A minibinder at the loops of a Rieske protein

A tyrosine on a surface loop stood in the middle of the binding site on the target, a Rieske domain-containing protein from Pseudomonadota. Just before it in the chain ran a stretch of mostly small residues with an accessible backbone.

The target sequence was: MLHKVGHMSDIPEDDALTVDIDGRPIGVFKAAGKVFAVKNICPHKRAPLARGTVQGTMLPTSCAGQYQYGMENQVLKCPWHGWEFDLETGKCLFGVSNSRIKTYEVSIRDDEIYVDV

The starting design, a minibinder of 92 residues, was: GREVKRLNVNSPFDSKEKAEKFQEENKEYKKKVKGAKSELELDAKIAAVVIALFRKYGITRARIWFFDDGGEPFAPVDLPLDEIEKILKLFQ

Structure prediction before any mutation:
């Protein structure tokens, strides 16, 4: 079910738009021209993911001590313990768990944001 | 099962700038590693140096990655630095 959550201009540059839809806390992020919506609860200790940072991550290579910084603007870092999640898939990239964050489909019409909950 | 041919360790950083600074400093520490009899032993010695450098950056946990013949990562484990060091000694 689509819910109108706001306008593109309502998304802060350095933070997320936070909304409640049917009792579900949802964070709405704008990164690299795309809009993402996630459940605003980290699976580790229930930290507010909307307070997290969108960045890249240090990807290991098969050569010990060699790394490639990548996935810029694709990784949500939890603000409390630094667990990392892929904003496209919700998949945990760094943490003690194989869990995912819940993502929601976003549609934009005339710069108005709709989230499918 | 899959046989371990290589290993590496990583951890998240707070920003791209900190990750790049770490990478530059890490290059110098890596150059000091000598005396390995195999690629896997060399990897373990390098990773131990990296773990020590993570401590300098205030990092307390890291992920150890294992790689097979084809270079495919498998069985990653996220552990406190001390526990990773114990694992690394098994390969040295």

All structures and binding effects described here were computed rather than measured.

In the starting model, the binder's first strand lay along that loop, with N8, V9 and N10 forming hydrogen bonds to it. The first helix covered the central tyrosine, target Y67, and reached target M58 and Y69. The second helix met target A64, while W65 and F67 on the second strand rested against target P60, T61 and S62. Each variant was made from the best design so far, and every edit was to the binder.

The first variant was N8L/K30Y. Binder N8 hydrogen-bonded to the backbone of target T61, C63, G65 and Q66 and lay against A64, while K30, in the first helix, only grazed target A64 to Q66. Computed binding went down, and the starting design was kept. No reliable pose emerged. Leucine resembles asparagine in size but lacks its amide, so lost hydrogen bonds were a likely cause, although K30Y may have contributed.

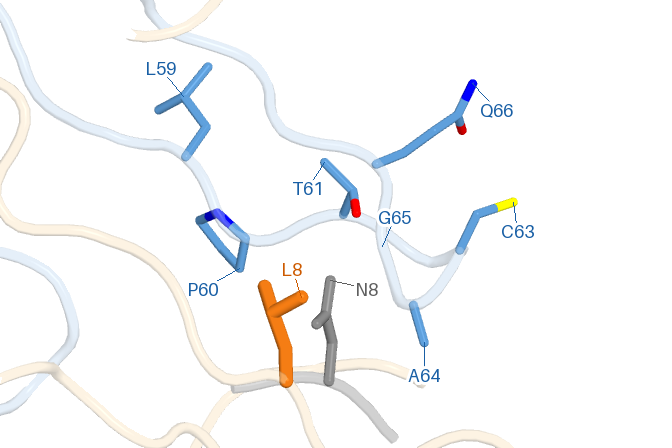
N8L, with the old side chain in gray, the new one in orange, and target residues including T61, C63, G65 and Q66 in blue. Each close-up shows one of several predicted models, with close polar atoms joined by dashes; the discussion ignores those that don't recur across predictions.

N8Y/F22I put an aromatic ring in place of the same loop-binding asparagine and shortened F22, a first-helix residue resting on target Y67. The pair was predicted to weaken binding and was dropped. The binder could not be placed with confidence. Tyrosine probably could not reproduce the amide's bonding geometry, and isoleucine may have covered Y67 less well.

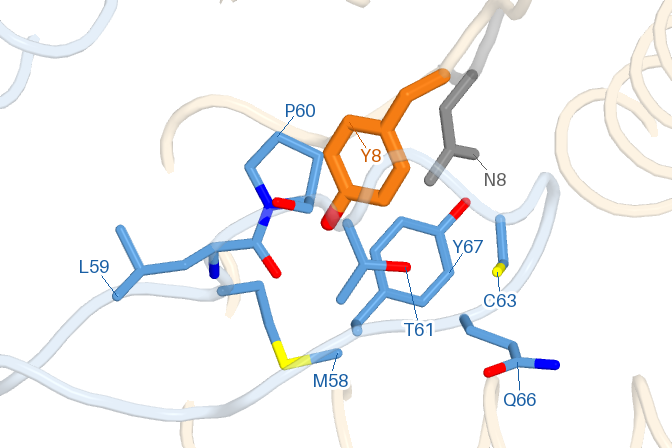
N8Y, laid onto the earlier design's pose, near target T61, C63, Q66 and Y67.

In P12I/F13V/R61E, two edits fell in the loop after the first strand. There P12 brushed target G82 and E84, and the backbone of F13 hydrogen-bonded to target Q55; R61, on the second strand, had no steady partner on the target. Computed binding stayed about the same, so the edits were not adopted. I12 grazed target K77 and V13 settled against target M58, while contacts elsewhere were both made and lost. These exchanges may have cancelled out.

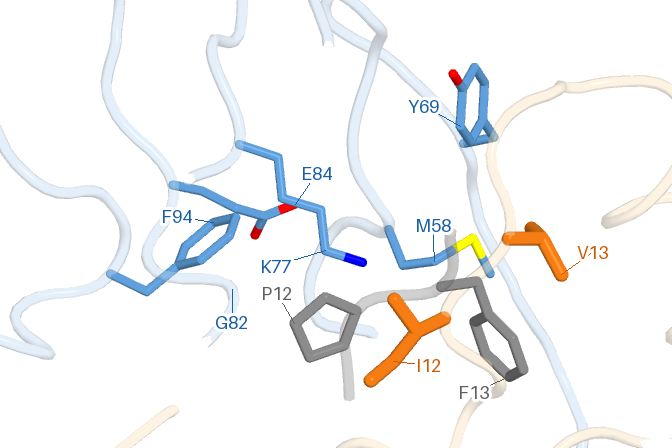
F13V and P12I with target M58, K77, E84 and F94.

N8G/K32L/F54Y removed the side chain that bonded to the target loop's backbone. It also changed K32 in the first helix, which had no lasting target contact, and F54 in the second, which just reached target Y67. This variant was expected to reduce affinity and was set aside. Its pose was uncertain. The missing amide was again a plausible cause, though the edits were not separated.

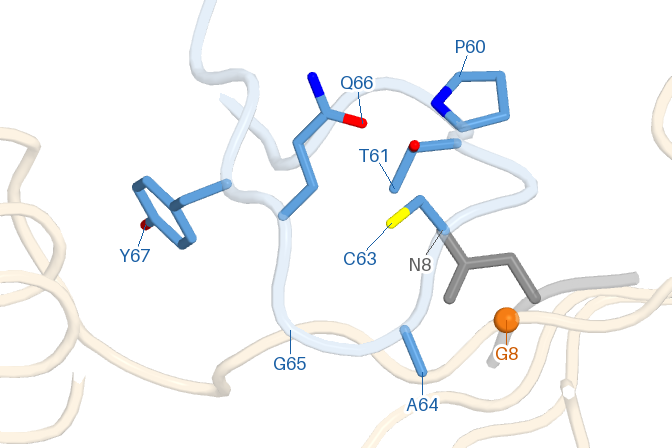
N8G beside target T61, C63, A64, G65 and Q66.

D43W changed a single second-helix aspartate that sat against target A64. It was predicted to impair binding, and the aspartate stayed. Without a dependable pose the reason remained an inference: a helix passing this close to the target loop may have had no room for an indole ring.

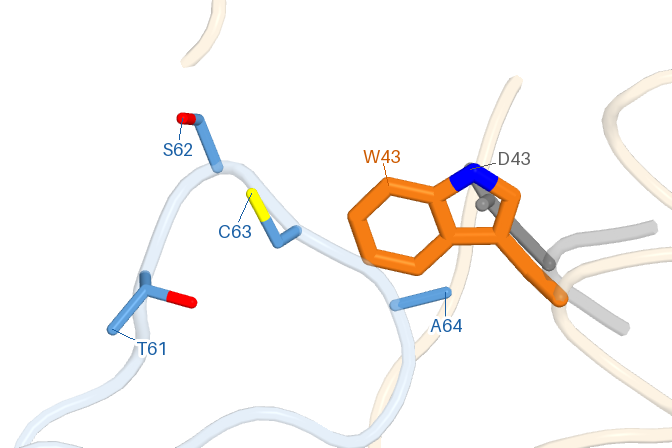
D43W facing target T61, S62, C63 and A64.

N8L/N10V/S15G replaced both first-strand asparagines. N8 held the target loop, and N10 bonded to the backbone of target M58 while touching Y67; the binder's loop residue S15 skimmed target Y69. Computed binding went down, leaving the starting design in place. No convincing complex was modelled, plausibly because neither leucine nor valine has a side chain that can satisfy polar backbone groups.

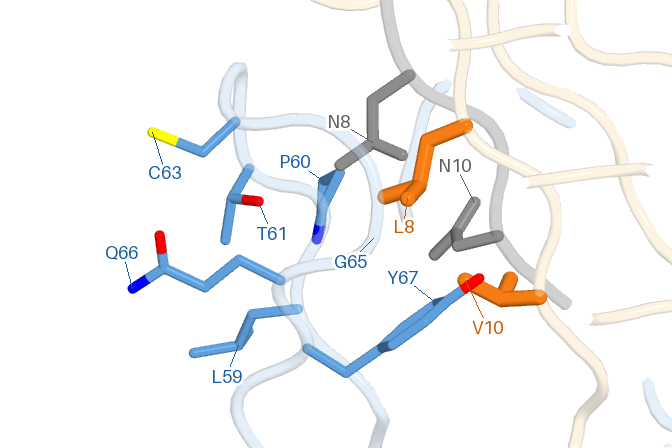
N8L and N10V along target L59, P60, T61, C63 and Y67.

S11A removed a hydroxyl just beyond the first strand, where the serine made glancing contact with target M58. The edit was predicted to improve binding and became part of the best design so far. A11 itself only brushed target M58 and F94. Elsewhere, binder K30 and D78 gained hydrogen bonds to the backbone of target G65 and G95, respectively, and binder Q23 shifted its packing from target Y67 to M58. A small nonpolar group may have suited these hydrophobic neighbours and let the interface settle differently.

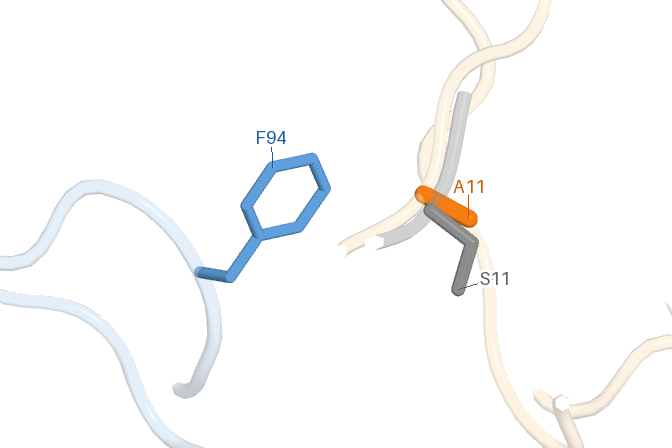
S11A near target F94.

N10E came next. In the new model, N10 bonded to the backbone of target M58 and nestled against P60, Y67 and F94. The edit was predicted to diminish binding and was not kept. Of those contacts E10 retained only P60, and the backbone of binder F13 lost a hydrogen bond to target K77. A longer, charged side chain was probably a poor fit for this largely nonpolar spot.

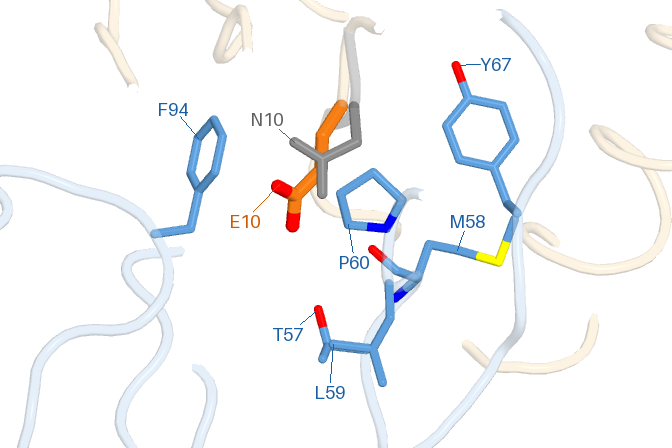
N10E among target M58, P60, Y67 and F94.

L7Y/A11I enlarged two lightly engaged residues: L7 on the first strand, near target A64, and A11, near target M58 and F94. Together they were expected to reduce affinity, and neither was retained. Y7 still only grazed A64. I11 reached target Y67, but binder N10 lost its packing with target P60, as did binder P12 with target E84 and F94. The bulk at position 11 may have displaced the loop, although L7Y could not be excluded.

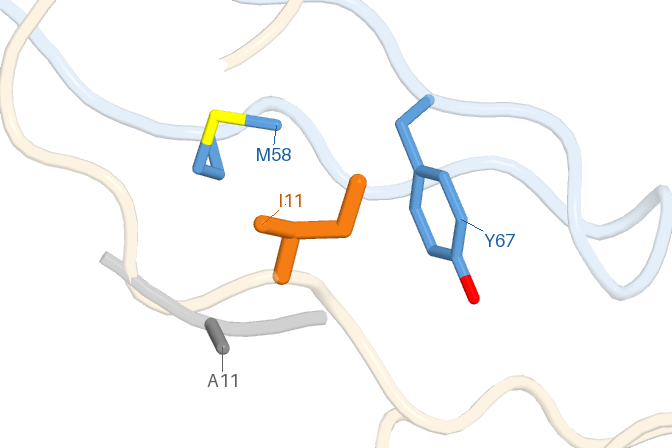
A11I near target M58 and Y67, with the old binder laid onto the new pose.

N8L/K16E/K30Y returned to N8, which now bonded to target Y67 as well as the loop backbone. In the first helix, K16 lay against target Y69 and K30 bonded to the backbone of target G65. Computed binding went down, and the variant was discarded. L8 fitted against target P60, T61, A64 and Y67 but made none of the asparagine's hydrogen bonds. E16 and Y30 preserved their predecessors' contacts, suggesting, without proving, that nonpolar contact at position 8 was no substitute for the amide.

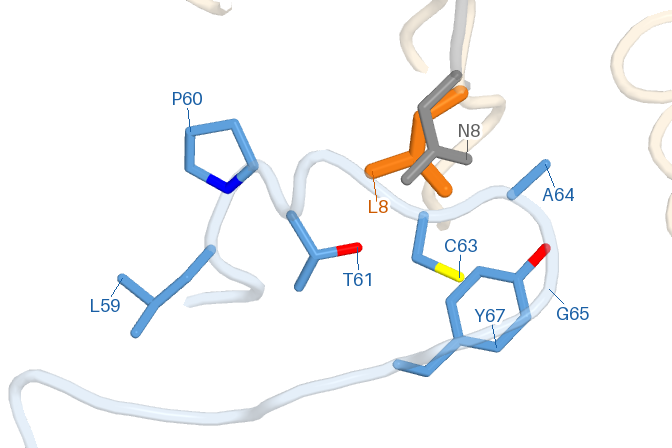
N8L with target P60, T61, A64 and Y67.

F22P placed proline within the first helix, where phenylalanine had leaned on target Y67. It was predicted to weaken binding greatly and was rejected. No trustworthy pose resulted. Besides removing the aromatic ring, proline lacks the backbone NH that a helix needs, so it probably distorted the segment covering Y67.

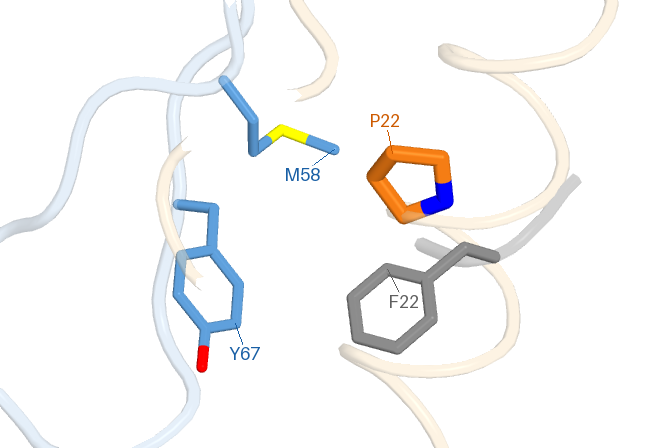
F22P, laid onto the earlier design's pose, beside target M58 and Y67.

Q23E/V50I altered both helices. Q23 touched target M58 and bonded to the backbone of Y67, while V50 lay at the fringe of target G65 and Y67. The pair was predicted to strengthen binding and was carried forward. E23 kept the backbone bond and lay against target Q66 and Y67, whereas I50 remained peripheral. Binder F13 gained contact with Y67 and the backbone of binder D14 bonded to target Y69, while N10 traded its hydrogen bond to target M58 for packing. Closer coverage of the two tyrosines may explain the gain, but neither edit could be credited alone.

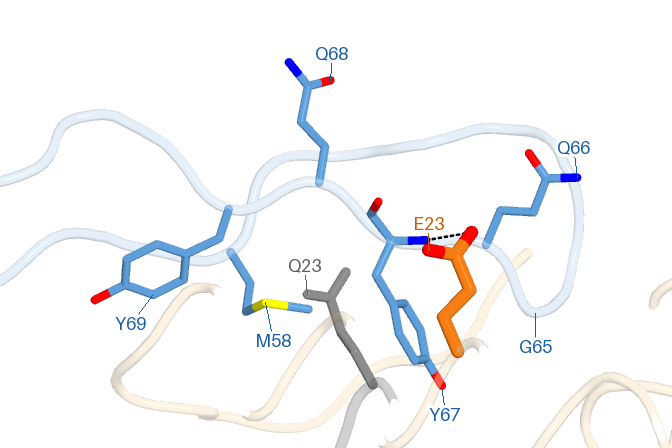
Q23E with target M58, Q66, Y67 and Y69.

In R6K/K21E/G71D, only first-strand R6 had touched the target with any regularity, lightly at S62; K21 in the first helix and G71 on the third strand had no stable contact. The combination was predicted to impair binding and was dropped. K6 brushed target S62 and C63, and D71 hydrogen-bonded to S62. Other polar contacts appeared too, but the recently gained ones with target Q66, Y67 and Y69 disappeared, perhaps outweighing them.

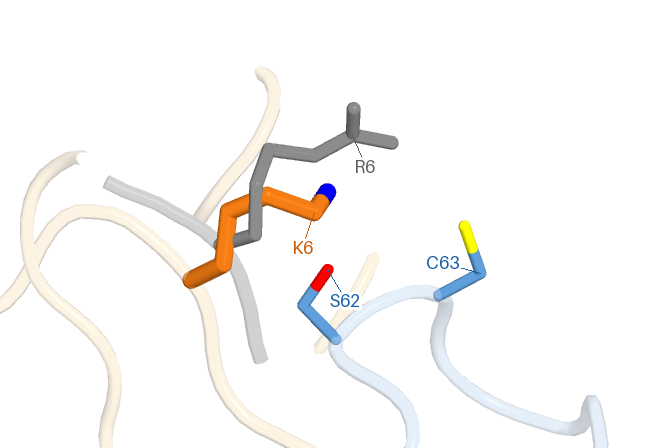
R6K beside target S62 and C63.

R6K/N10E/N26A combined the same edit near target S62 with two in the heart of the interface. N10 rested on target M58 and Y67, and N26, in the first helix, hydrogen-bonded to target Y67 and the backbone of G65. Computed binding went down, so the best design so far stood. K6 lay against S62, but E10 and A26 made only faint contacts. The lost asparagines were the likely cause, in keeping with the result for N10E alone.

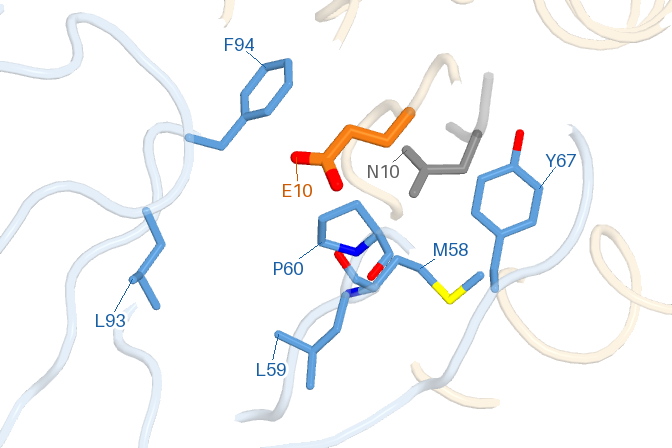
N10E near target M58, L59, P60, Y67 and F94.

R6K/F54Y/Y57K joined the edit beside target S62 to two in the second helix, where F54 lightly touched target Y67 and Y57 had no persistent target contact. This variant was expected to enhance affinity, and all three edits were kept. K6 rested against S62 and Y54 hydrogen-bonded to Y67, although the backbone of binder V9 lost its bond to that tyrosine. The added hydroxyl offered a plausible explanation, but it was not isolated, and both R6K and F54Y had also appeared in variants that fared worse.

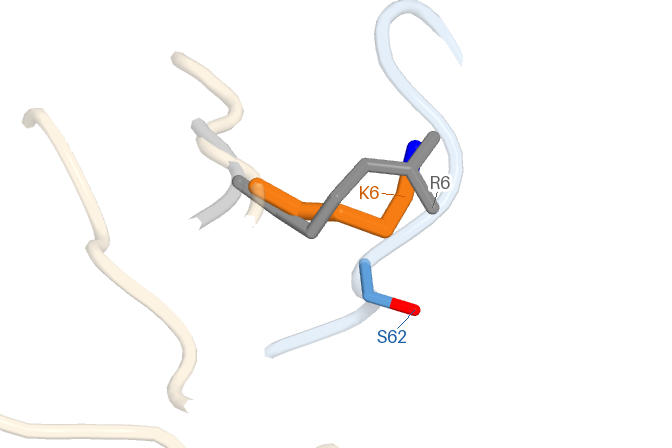
R6K next to target S62.

A11K/F13E introduced charges into the binder's loop, where A11 grazed target M58 and F13 covered M58 and Y67. Computed binding went down sharply, and the variant was discarded. Its position on the target could not be established. Charged groups are costly to strip of water, and these probably matched the methionine and aromatic ring poorly.

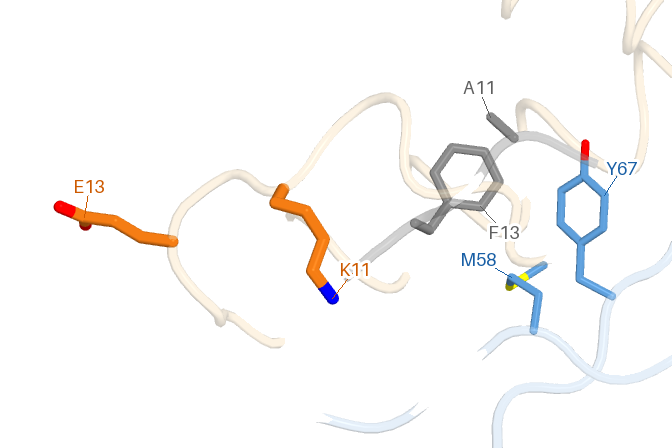
F13E and A11K, laid onto the earlier design's pose, near target M58 and Y67.

The best design overall carried R6K/S11A/Q23E/V50I/F54Y/Y57K. It had a confidently modelled interface and was predicted to bind far better than the start.

Its sequence was: GREVKKLNVNAPFDSKEKAEKFEEENKEYKKKVKGAKSELELDAKIAAVIIALYRKKGITRARIWFFDDGGEPFAPVDLPLDEIEKILKLFQ

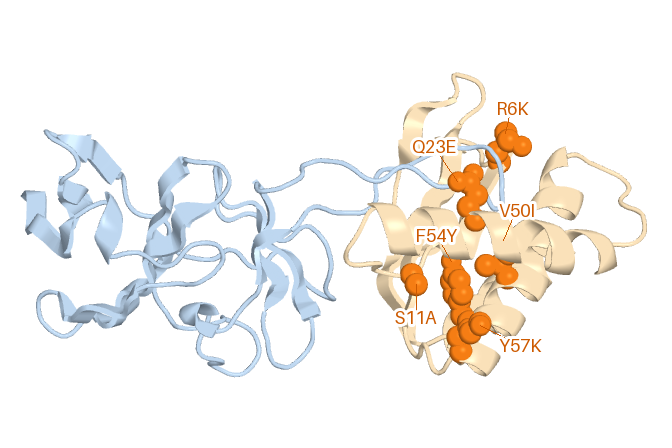
The final complex, with the target in pale blue, the binder in pale orange and side chains that differ from the start as orange spheres.

The predictions favored a binder that met the target's loop backbone with short amides and surrounded target Y67. On the binder, this meant N8 bonding along target T61 to Q66, N10 against M58 and Y67, and N26 bridging G65 and Y67. Around them, the favored arrangement had a small alanine at 11, a nonpolar residue at 13 and an unbroken first helix. E23 and Y54 beside target Y67, and K6 beside target S62, were supported only in combination with other edits, while binder W65 and F67 covered target P60 but were never varied. The predictions argued against replacing the amide at 8, glutamate at 10, bulk at 11 or 43, paired charges at 11 and 13, and proline at 22.